How does a small helical protein hold on to a surface that offers so few large greasy side chains? This site, on a rhodanese domain-containing protein from Abyssibacter, is built around loops of alanine, glycine and proline, with acidic and basic residues scattered along the rim. A binder has to fit those loops while negotiating charges of both signs.

The target sequence: MMATRRLRYWAALLAGLILCTACGSASDTPASVQQLGTQQAADAIARGVTTIDVRSEAEWAAGHVAGAQHVPVDAMSSTLPQLKLDPDAPVLLYCAAGGRASRAAETLRAAGFSRISVLKPGGFDTLRAAGVKTQQPGAGTPPN

The starting design, a 64-residue minibinder: SLSLAEISYILSPMEEGKAAFMEMYQELSERGELDEEEERILSDTYDDMNDNYFRTRPALLRAA

The predicted pose of the binder on its target:
Amino acid sequence: MMATRRLRYWAALLAGLILCTACGSASDTPASVQQLGTQQAADAIARGVTTIDVRSEAEWAAGHVAGAQHVPVDAMSSTLPQLKLDPDAPVLLYCAAGGRASRAAETLRAAGFSRISVLKPGGFDTLRAAGVKTQQPGAGTPPN
Amino acid sequence: SLSLAEISYILSPMEEGKAAFMEMYQELSERGELDEEEERILSDTYDDMNDNYFRTRPALLRAA
Repeated sequence: MMATRRLRYWAALLAGLILCTACGSASDTPASVQQLGTQQAADAIARGVTTIDVRSEAEWAAGHVAGAQHVPVDAMSSTLPQLKLDPDAPVLLYCAAGGRASRAAETLRAAGFSRISVLKPGGFDTLRAAGVKTQQPGAGTPPN
Repeated sequence: SLSLAEISYILSPMEEGKAAFMEMYQELSERGELDEEEERILSDTYDDMNDNYFRTRPALLRAA
């Protein structure tokens, strides 16, 4: 009687451990971060959603979404307070393919942002191909 | 030394390859045919292709 009760007790503990591990793994995926396709992201940009380009300086200089803010992914946590963004307002992140944008989204989520969207798969090139307006640094300055 | 036409000829396959790769990546993702590891590999591969392009293009233009 004691041995059979101990076996059931250990089996319940192991099952509980497995469930906790699975829940922990699922909890590592941000529920508040929404992945968008290119057209959904283009629509958000057209609605005036705050758009952040998390690509490198060289990529940004070669062209970026018009009106986007530039915050390289590795500088997001140090730069974010200086942007003075409303953490309850929607934010769209993009890069070249979506990976860097997803990493930047985790930084925003940890900082208390509640309405985060990421373009993935896709990025600047797919947004430009979809007709989103683009610009380059200094493009709006007329020559003398 | 390389001419601007020769530089364009070198860079054109890189641009085309990046575009074709992204198109396939998006298609596979839309079909739900990629797991998390495969998504990461494809995303990182595109970033590498993109980084190589942006290092190569200015270097060739400076050498012209």

Every structure and outcome here is computed, with nothing measured in a lab. All mutations are in the binder, and each variant is made from, and compared with, the best design so far: the baseline.

## M22S+Q26F

In the binder's first helix, M22 rests against target A97, G122 and T126. Q26 lies against target P121 and hydrogen bonds to its backbone and to T38. Changing both makes the design far less likely to bind, by the model, and no reliable pose emerges. Serine probably leaves a gap, and phenylalanine cannot make glutamine's hydrogen bonds, but their effects can't be separated.

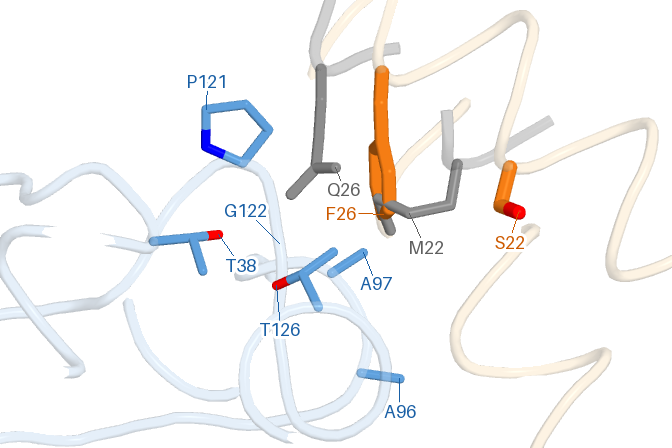
M22S+Q26F near target A97, P121 and T126, with old side chains gray, new ones orange and target residues blue. In every panel, a dashed line is a polar contact in that particular model; the text goes by what most predictions agree on, which may be fewer bonds.

## Q26I

This time only Q26 changes, giving up the amide that bonds to target T38 and P121. The prediction comes out about level with the baseline. Isoleucine still touches P121, which suggests those hydrogen bonds are dispensable.

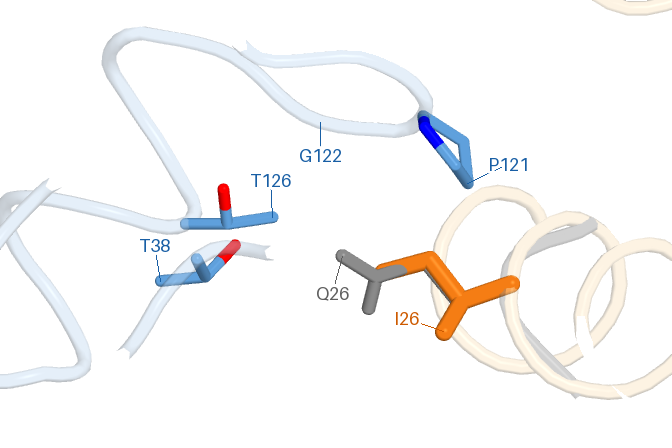
Q26I beside target T38, P121 and G122.

## S29N

A turn further along, binder S29 also sits against target P121. With asparagine, the design is about as likely to bind, by the model. The P121 contact survives, and binder E39 comes up against target K120. There seems to be room for either small polar residue, and the baseline stays.

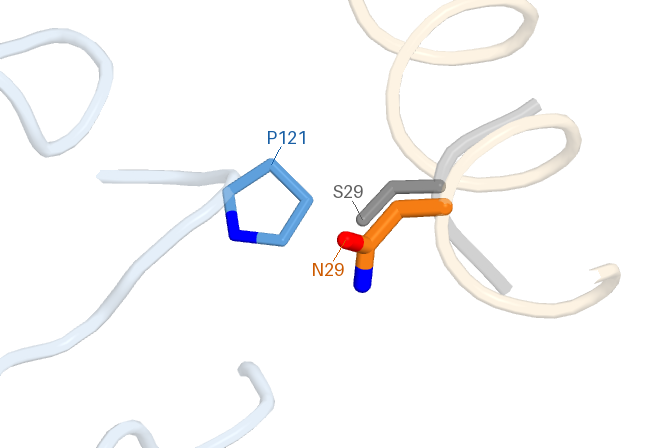
S29N next to target P121.

## E39P+N50M

In the second helix, E39 grazes target K120 and N50 hydrogen bonds to target E59. The variant comes out behind in the prediction, with no dependable placement. Either mutation could be responsible: proline can disturb a helix, and methionine has no hydrogen to donate to E59.

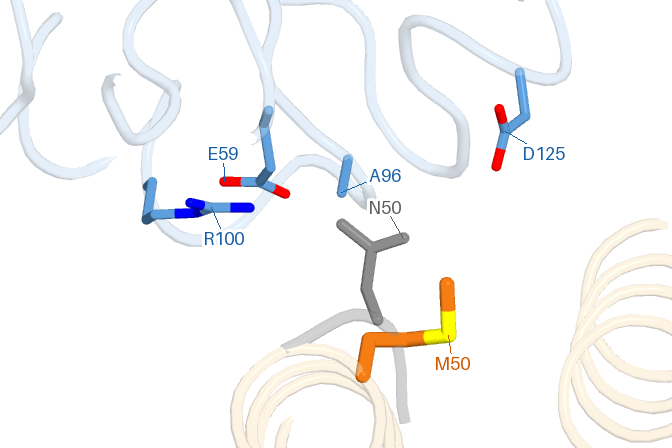
N50M laid onto the earlier design's pose, near target E59, A96 and R100.

## E39A+S43L

Both old residues are marginal, with E39 brushing target K120 and S43 brushing target A97 and G99. By the model, this pair is less likely to bind.

A39 has no lasting contact, while L43 settles against target A97 and P121, and the pose shifts. Binder D47 gains backbone hydrogen bonds to target A96 and A97, but binder K18 loses its salt bridge to target D125, and binder M22 leaves A97 and G122. Leucine's bulk may be levering the first helix away.

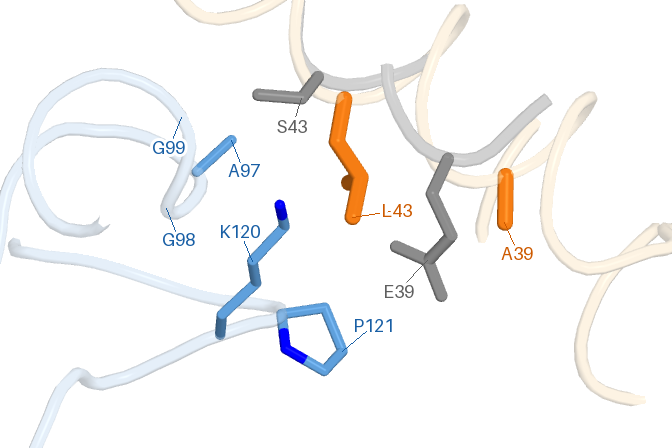
S43L+E39A with target A97, G99, K120 and P121.

## D47V+N50D

Binder D47 forms a salt bridge with target R100, and N50 bonds to target E59. Replacing them puts the variant far behind in the prediction, and its position becomes uncertain. Both changes look unfavorable, since valine cannot pair with arginine and the new aspartate would face another acid.

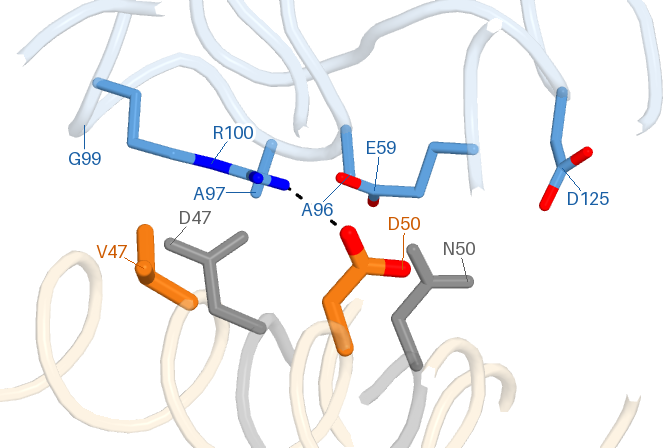
D47V+N50D near target E59, A96 and R100.

## Y25H+D47W

Here the mutations replace Y25, whose ring lies on target P121, and D47, the partner of target R100. The result is much less likely to bind, by the model, and lacks a trustworthy pose. Tryptophan removes the charge and adds considerable bulk, though histidine may also cover the proline less well.

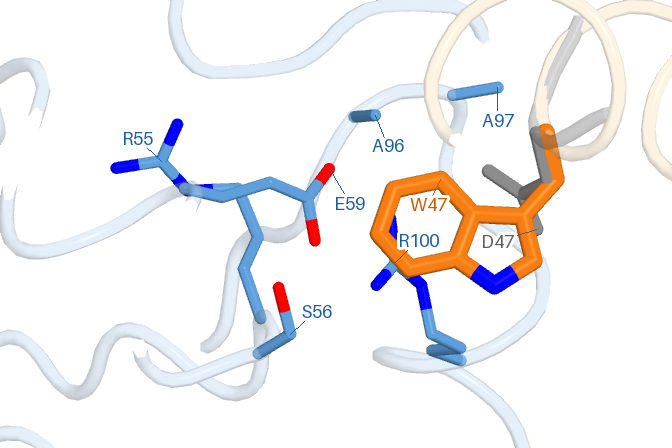
D47W laid onto the earlier design's pose, near target E59, A96, A97 and R100.

## F54N

Further down the second helix, F54 leans on target E59 and A62. Asparagine comes out ahead in the prediction, so F54N enters the baseline. The new residue only skims E59, and the contacts don't explain the gain. A polar group may simply be more comfortable at this charged edge.

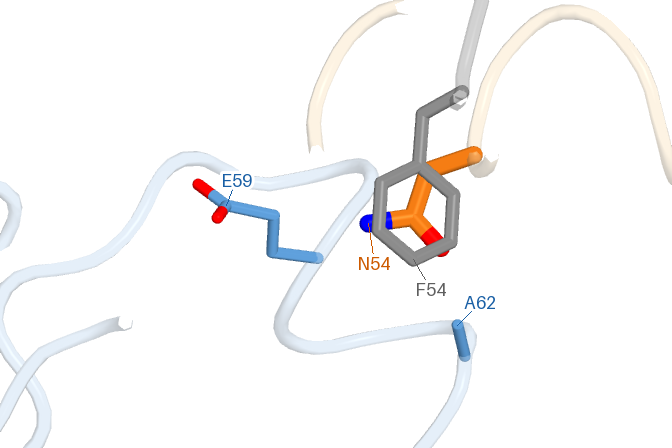
F54N beside target E59 and A62.

## D47W+L61V

D47, paired with target R100, is changed together with L61, which has no regular contact with the target. The variant falls far behind in the prediction and finds no convincing pose. With L61 away from the interface, suspicion rests mainly on the tryptophan, although it is never tested alone.

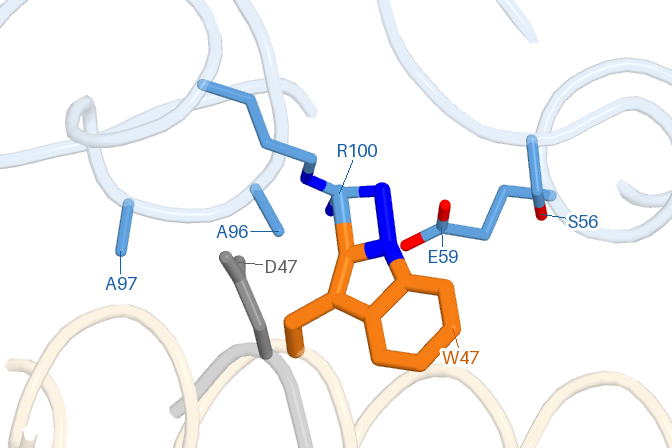
D47W near target S56, E59, A97 and R100.

## D47E

This mutation lengthens the acid facing target R100 by one carbon. The modelled chance of binding is essentially unchanged, so aspartate stays. E47 keeps the salt bridge and touches target A97. Binder Q26 regains its bond to target T38, and binder E39 meets target K120. In this pose, retaining the charge appears to be enough.

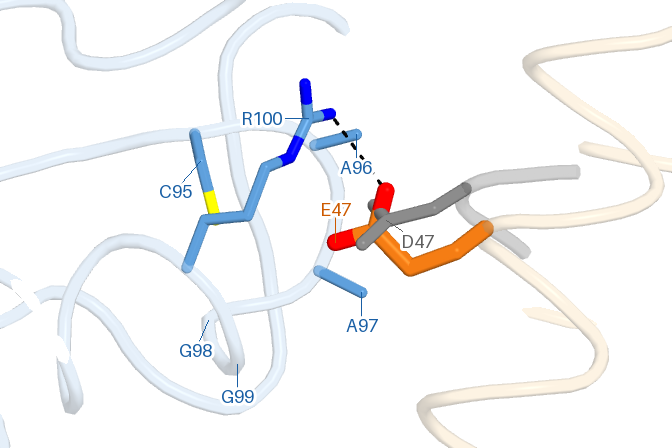
E47 replacing D47 by the target loop from C95 to R100.

## D47L+D51N

D47 pairs with target R100, whereas D51 sits near the like charge of target E59. Neutralizing both leaves the design far less likely to bind, by the model. L47 merely skims target E59, A96 and R100, and N51 scarcely reaches E59. Any relief from repulsion is apparently outweighed, plausibly by the lost salt bridge.

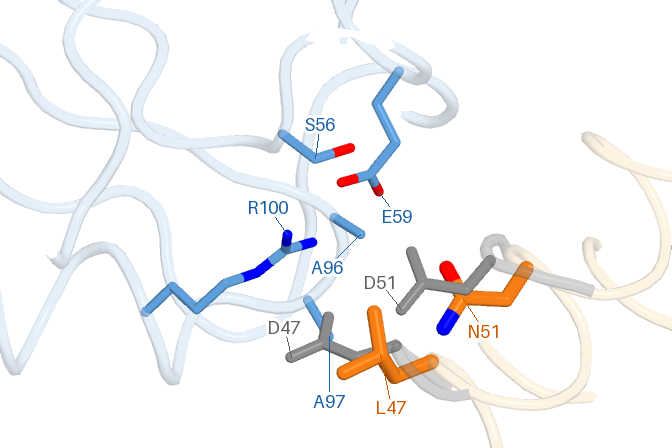
D47L+D51N with target S56, E59 and R100.

## Q26M+N54L

Q26 touches target P121 and bonds to its backbone, while N54 is just within reach of target E59. Two hydrophobic replacements produce a draw in the prediction, and neither is kept. M26 lies against P121 and L54 against E59. Both positions seem tolerant of nonpolar side chains, unless opposing effects cancel.

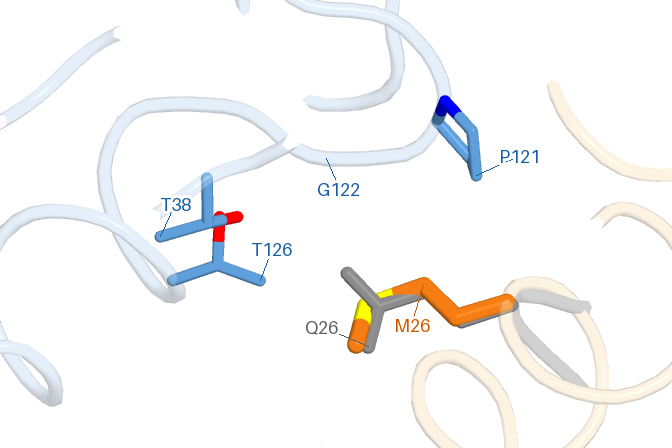
Q26M beside target T38, P121 and T126.

## Q26N+E39I

In the current baseline, Q26 contacts target P121 and E39 forms a salt bridge with target K120. This variant comes out far behind in the prediction, with no settled pose. Isoleucine forfeits the charge pair, and asparagine may cover P121 less well than glutamine, isoleucine or methionine. Which matters more is unresolved.

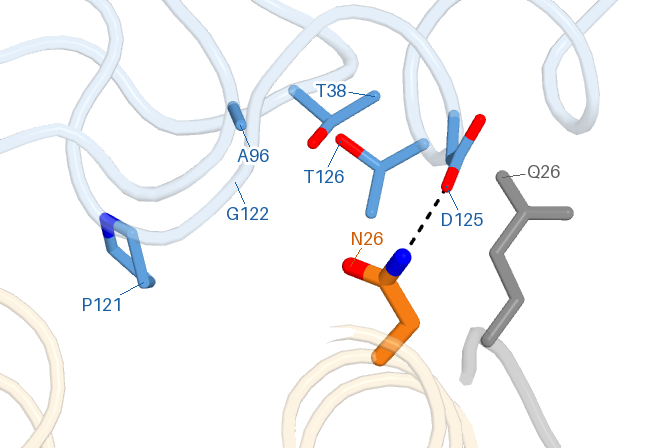
Q26N near target T38, P121 and G122.

## Q26P+D51G

These mutations remove Q26, on target P121, and D51, near target E59. By the model, binding becomes much less likely, and the binder cannot be placed with confidence. Proline and glycine both tend to destabilize helices, so the damage may be to the binder's own fold.

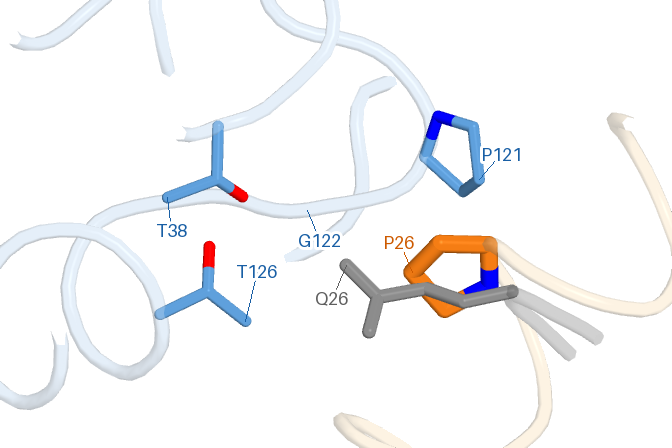
Q26P laid onto the earlier design's pose, by target T38 and P121.

## D44N+Y46L

D44 has no persistent target contact. Y46 lies against target A96 and A97 and hydrogen bonds to target D125. The variant is more likely to bind, by the model, and both mutations join the baseline.

The pose shifts, with L46 against A97 and N44 just reaching target G99. Binder Q26 loses its backbone bond to target P121, but binder E39 meets target K120, and binder D47 now hydrogen bonds to the backbone of A96 and A97. A smaller residue at 46 may let the helix seat better on the loop, though removing the charge at 44 could also contribute.

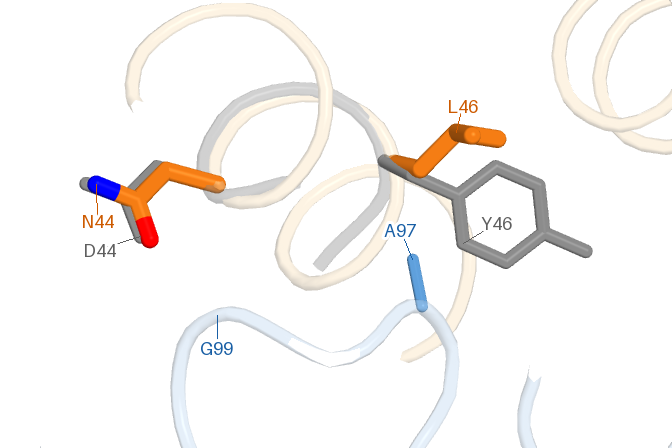
D44N+Y46L near target A97 and G99, with the old binder laid onto the new pose.

## G17E+D47E

G17 makes no consistent contact with the target. D47 now bonds to the backbone of target A96, A97, G99 and R100, as well as salt bridging to R100. The pair lands far behind in the prediction, without a credible pose. Glutamate was tolerated at 47 earlier, but may be too long for this closer fit. G17E could be doing harm too.

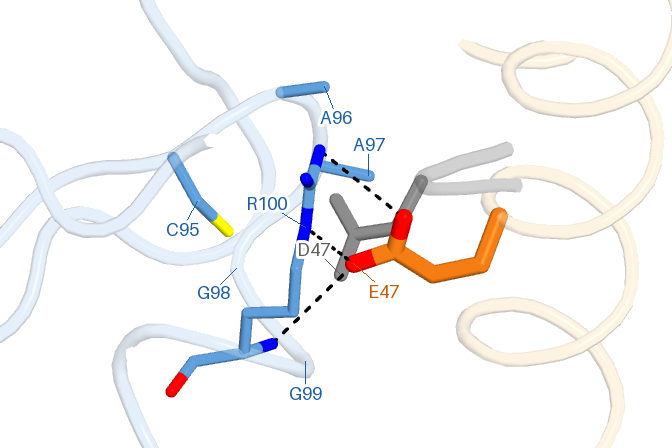
D47E against the target loop, including A96, A97, G99 and R100.

## E39D+N54H

E39 rests against target K120, and N54 now touches target A58 and E59. This variant comes out ahead in the prediction and becomes the baseline. D39 forms a salt bridge with K120, while H54 contacts A58, E59 and also target A62. The shorter acid may position its charge better, and histidine offers a ring that is still polar. Either could account for the gain.

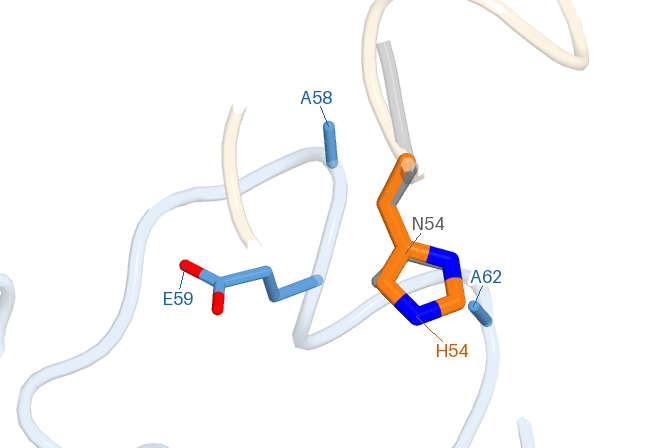
N54H with target A58, E59 and A62.

## G17E+D47E on the new baseline

The same pair is applied again, with G17 still clear of the target and D47 nested in the target loop from A96 to R100. It is again far less likely to bind, by the model, but now there is a pose to read.

E17 stays out of contact. E47 keeps the R100 salt bridge and touches A97, yet loses the backbone hydrogen bonds. Binder D51 lets go of target S56 and E59, and binder H54 of target A58. Binder Q26 regains bonds to target T38 and P121, apparently too little to compensate. The salt bridge alone seems unable to preserve the fit.

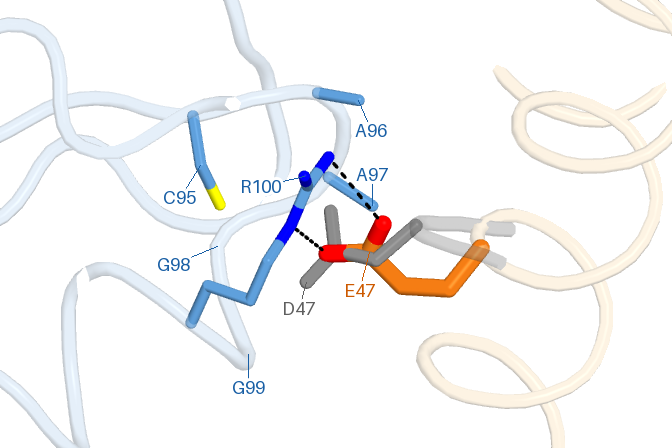
D47E beside target A96, A97 and R100.

## D47E+D51E

Both aspartates grow by a carbon: D47 in the target loop, and D51, which bonds to target S56 and lies against target E59. The prediction puts this variant far behind.

E47 keeps its salt bridge to target R100 and bonds to the backbone of A97, G98 and G99, but no longer to that of A96 or R100. E51 loses contact, and binder H54 leaves target A58 and A62, while binder Q26 recovers its bond to target P121. The longer acids probably displace this end of the helix, though neither can be singled out.

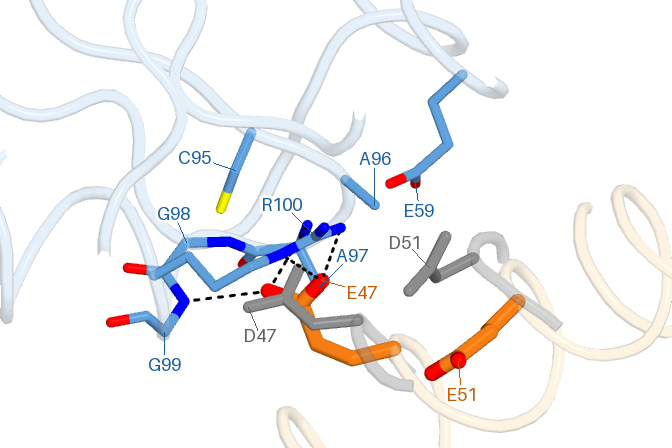
D47E+D51E near target E59, A97, G99 and R100.

## What this target wants

The best design carries E39D+D44N+Y46L+F54H. It comes out far ahead of the start in the prediction, with a confidently modelled interface.

Its sequence: SLSLAEISYILSPMEEGKAAFMEMYQELSERGELDEEEDRILSNTLDDMNDNYHRTRPALLRAA

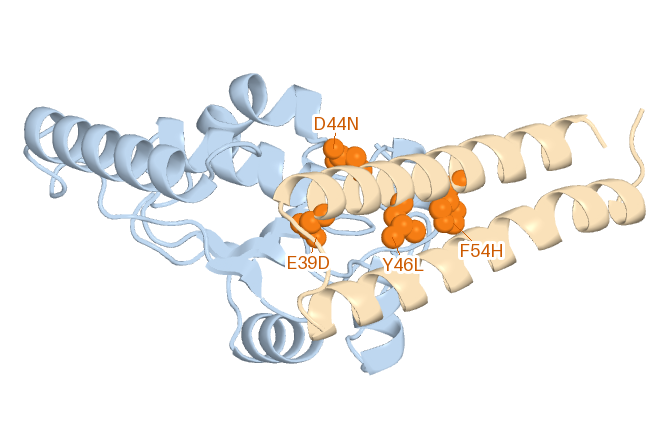
The final complex, with the target pale blue, the binder pale orange and side chains that differ from the start as orange spheres.

The predictions favor a short acid at binder position 47, where aspartate both pairs with target R100 and hydrogen bonds to the loop backbone. Beside it, they favor leucine at 46 against target A97, as tested with asparagine at 44. Along the same helix, the favored design has an acid at 39 for target K120, asparagine at 50 for target E59, aspartate at 51 for target S56, and a polar residue, here histidine, at 54.

On the first helix, the favored arrangement keeps binder K18 paired with target D125, binder M22 across target A97, G122 and T126, and binder Y25 on target P121, although none was tested alone. Positions 26 and 29 also cover P121 and allow some variety.

The predictions argue against hydrophobic residues at 47, and against lengthening that acid once it is seated in the loop. They also suggest avoiding bulk at 43 and proline or glycine in the contacting helices, with the caveat that all these warnings come from paired mutations.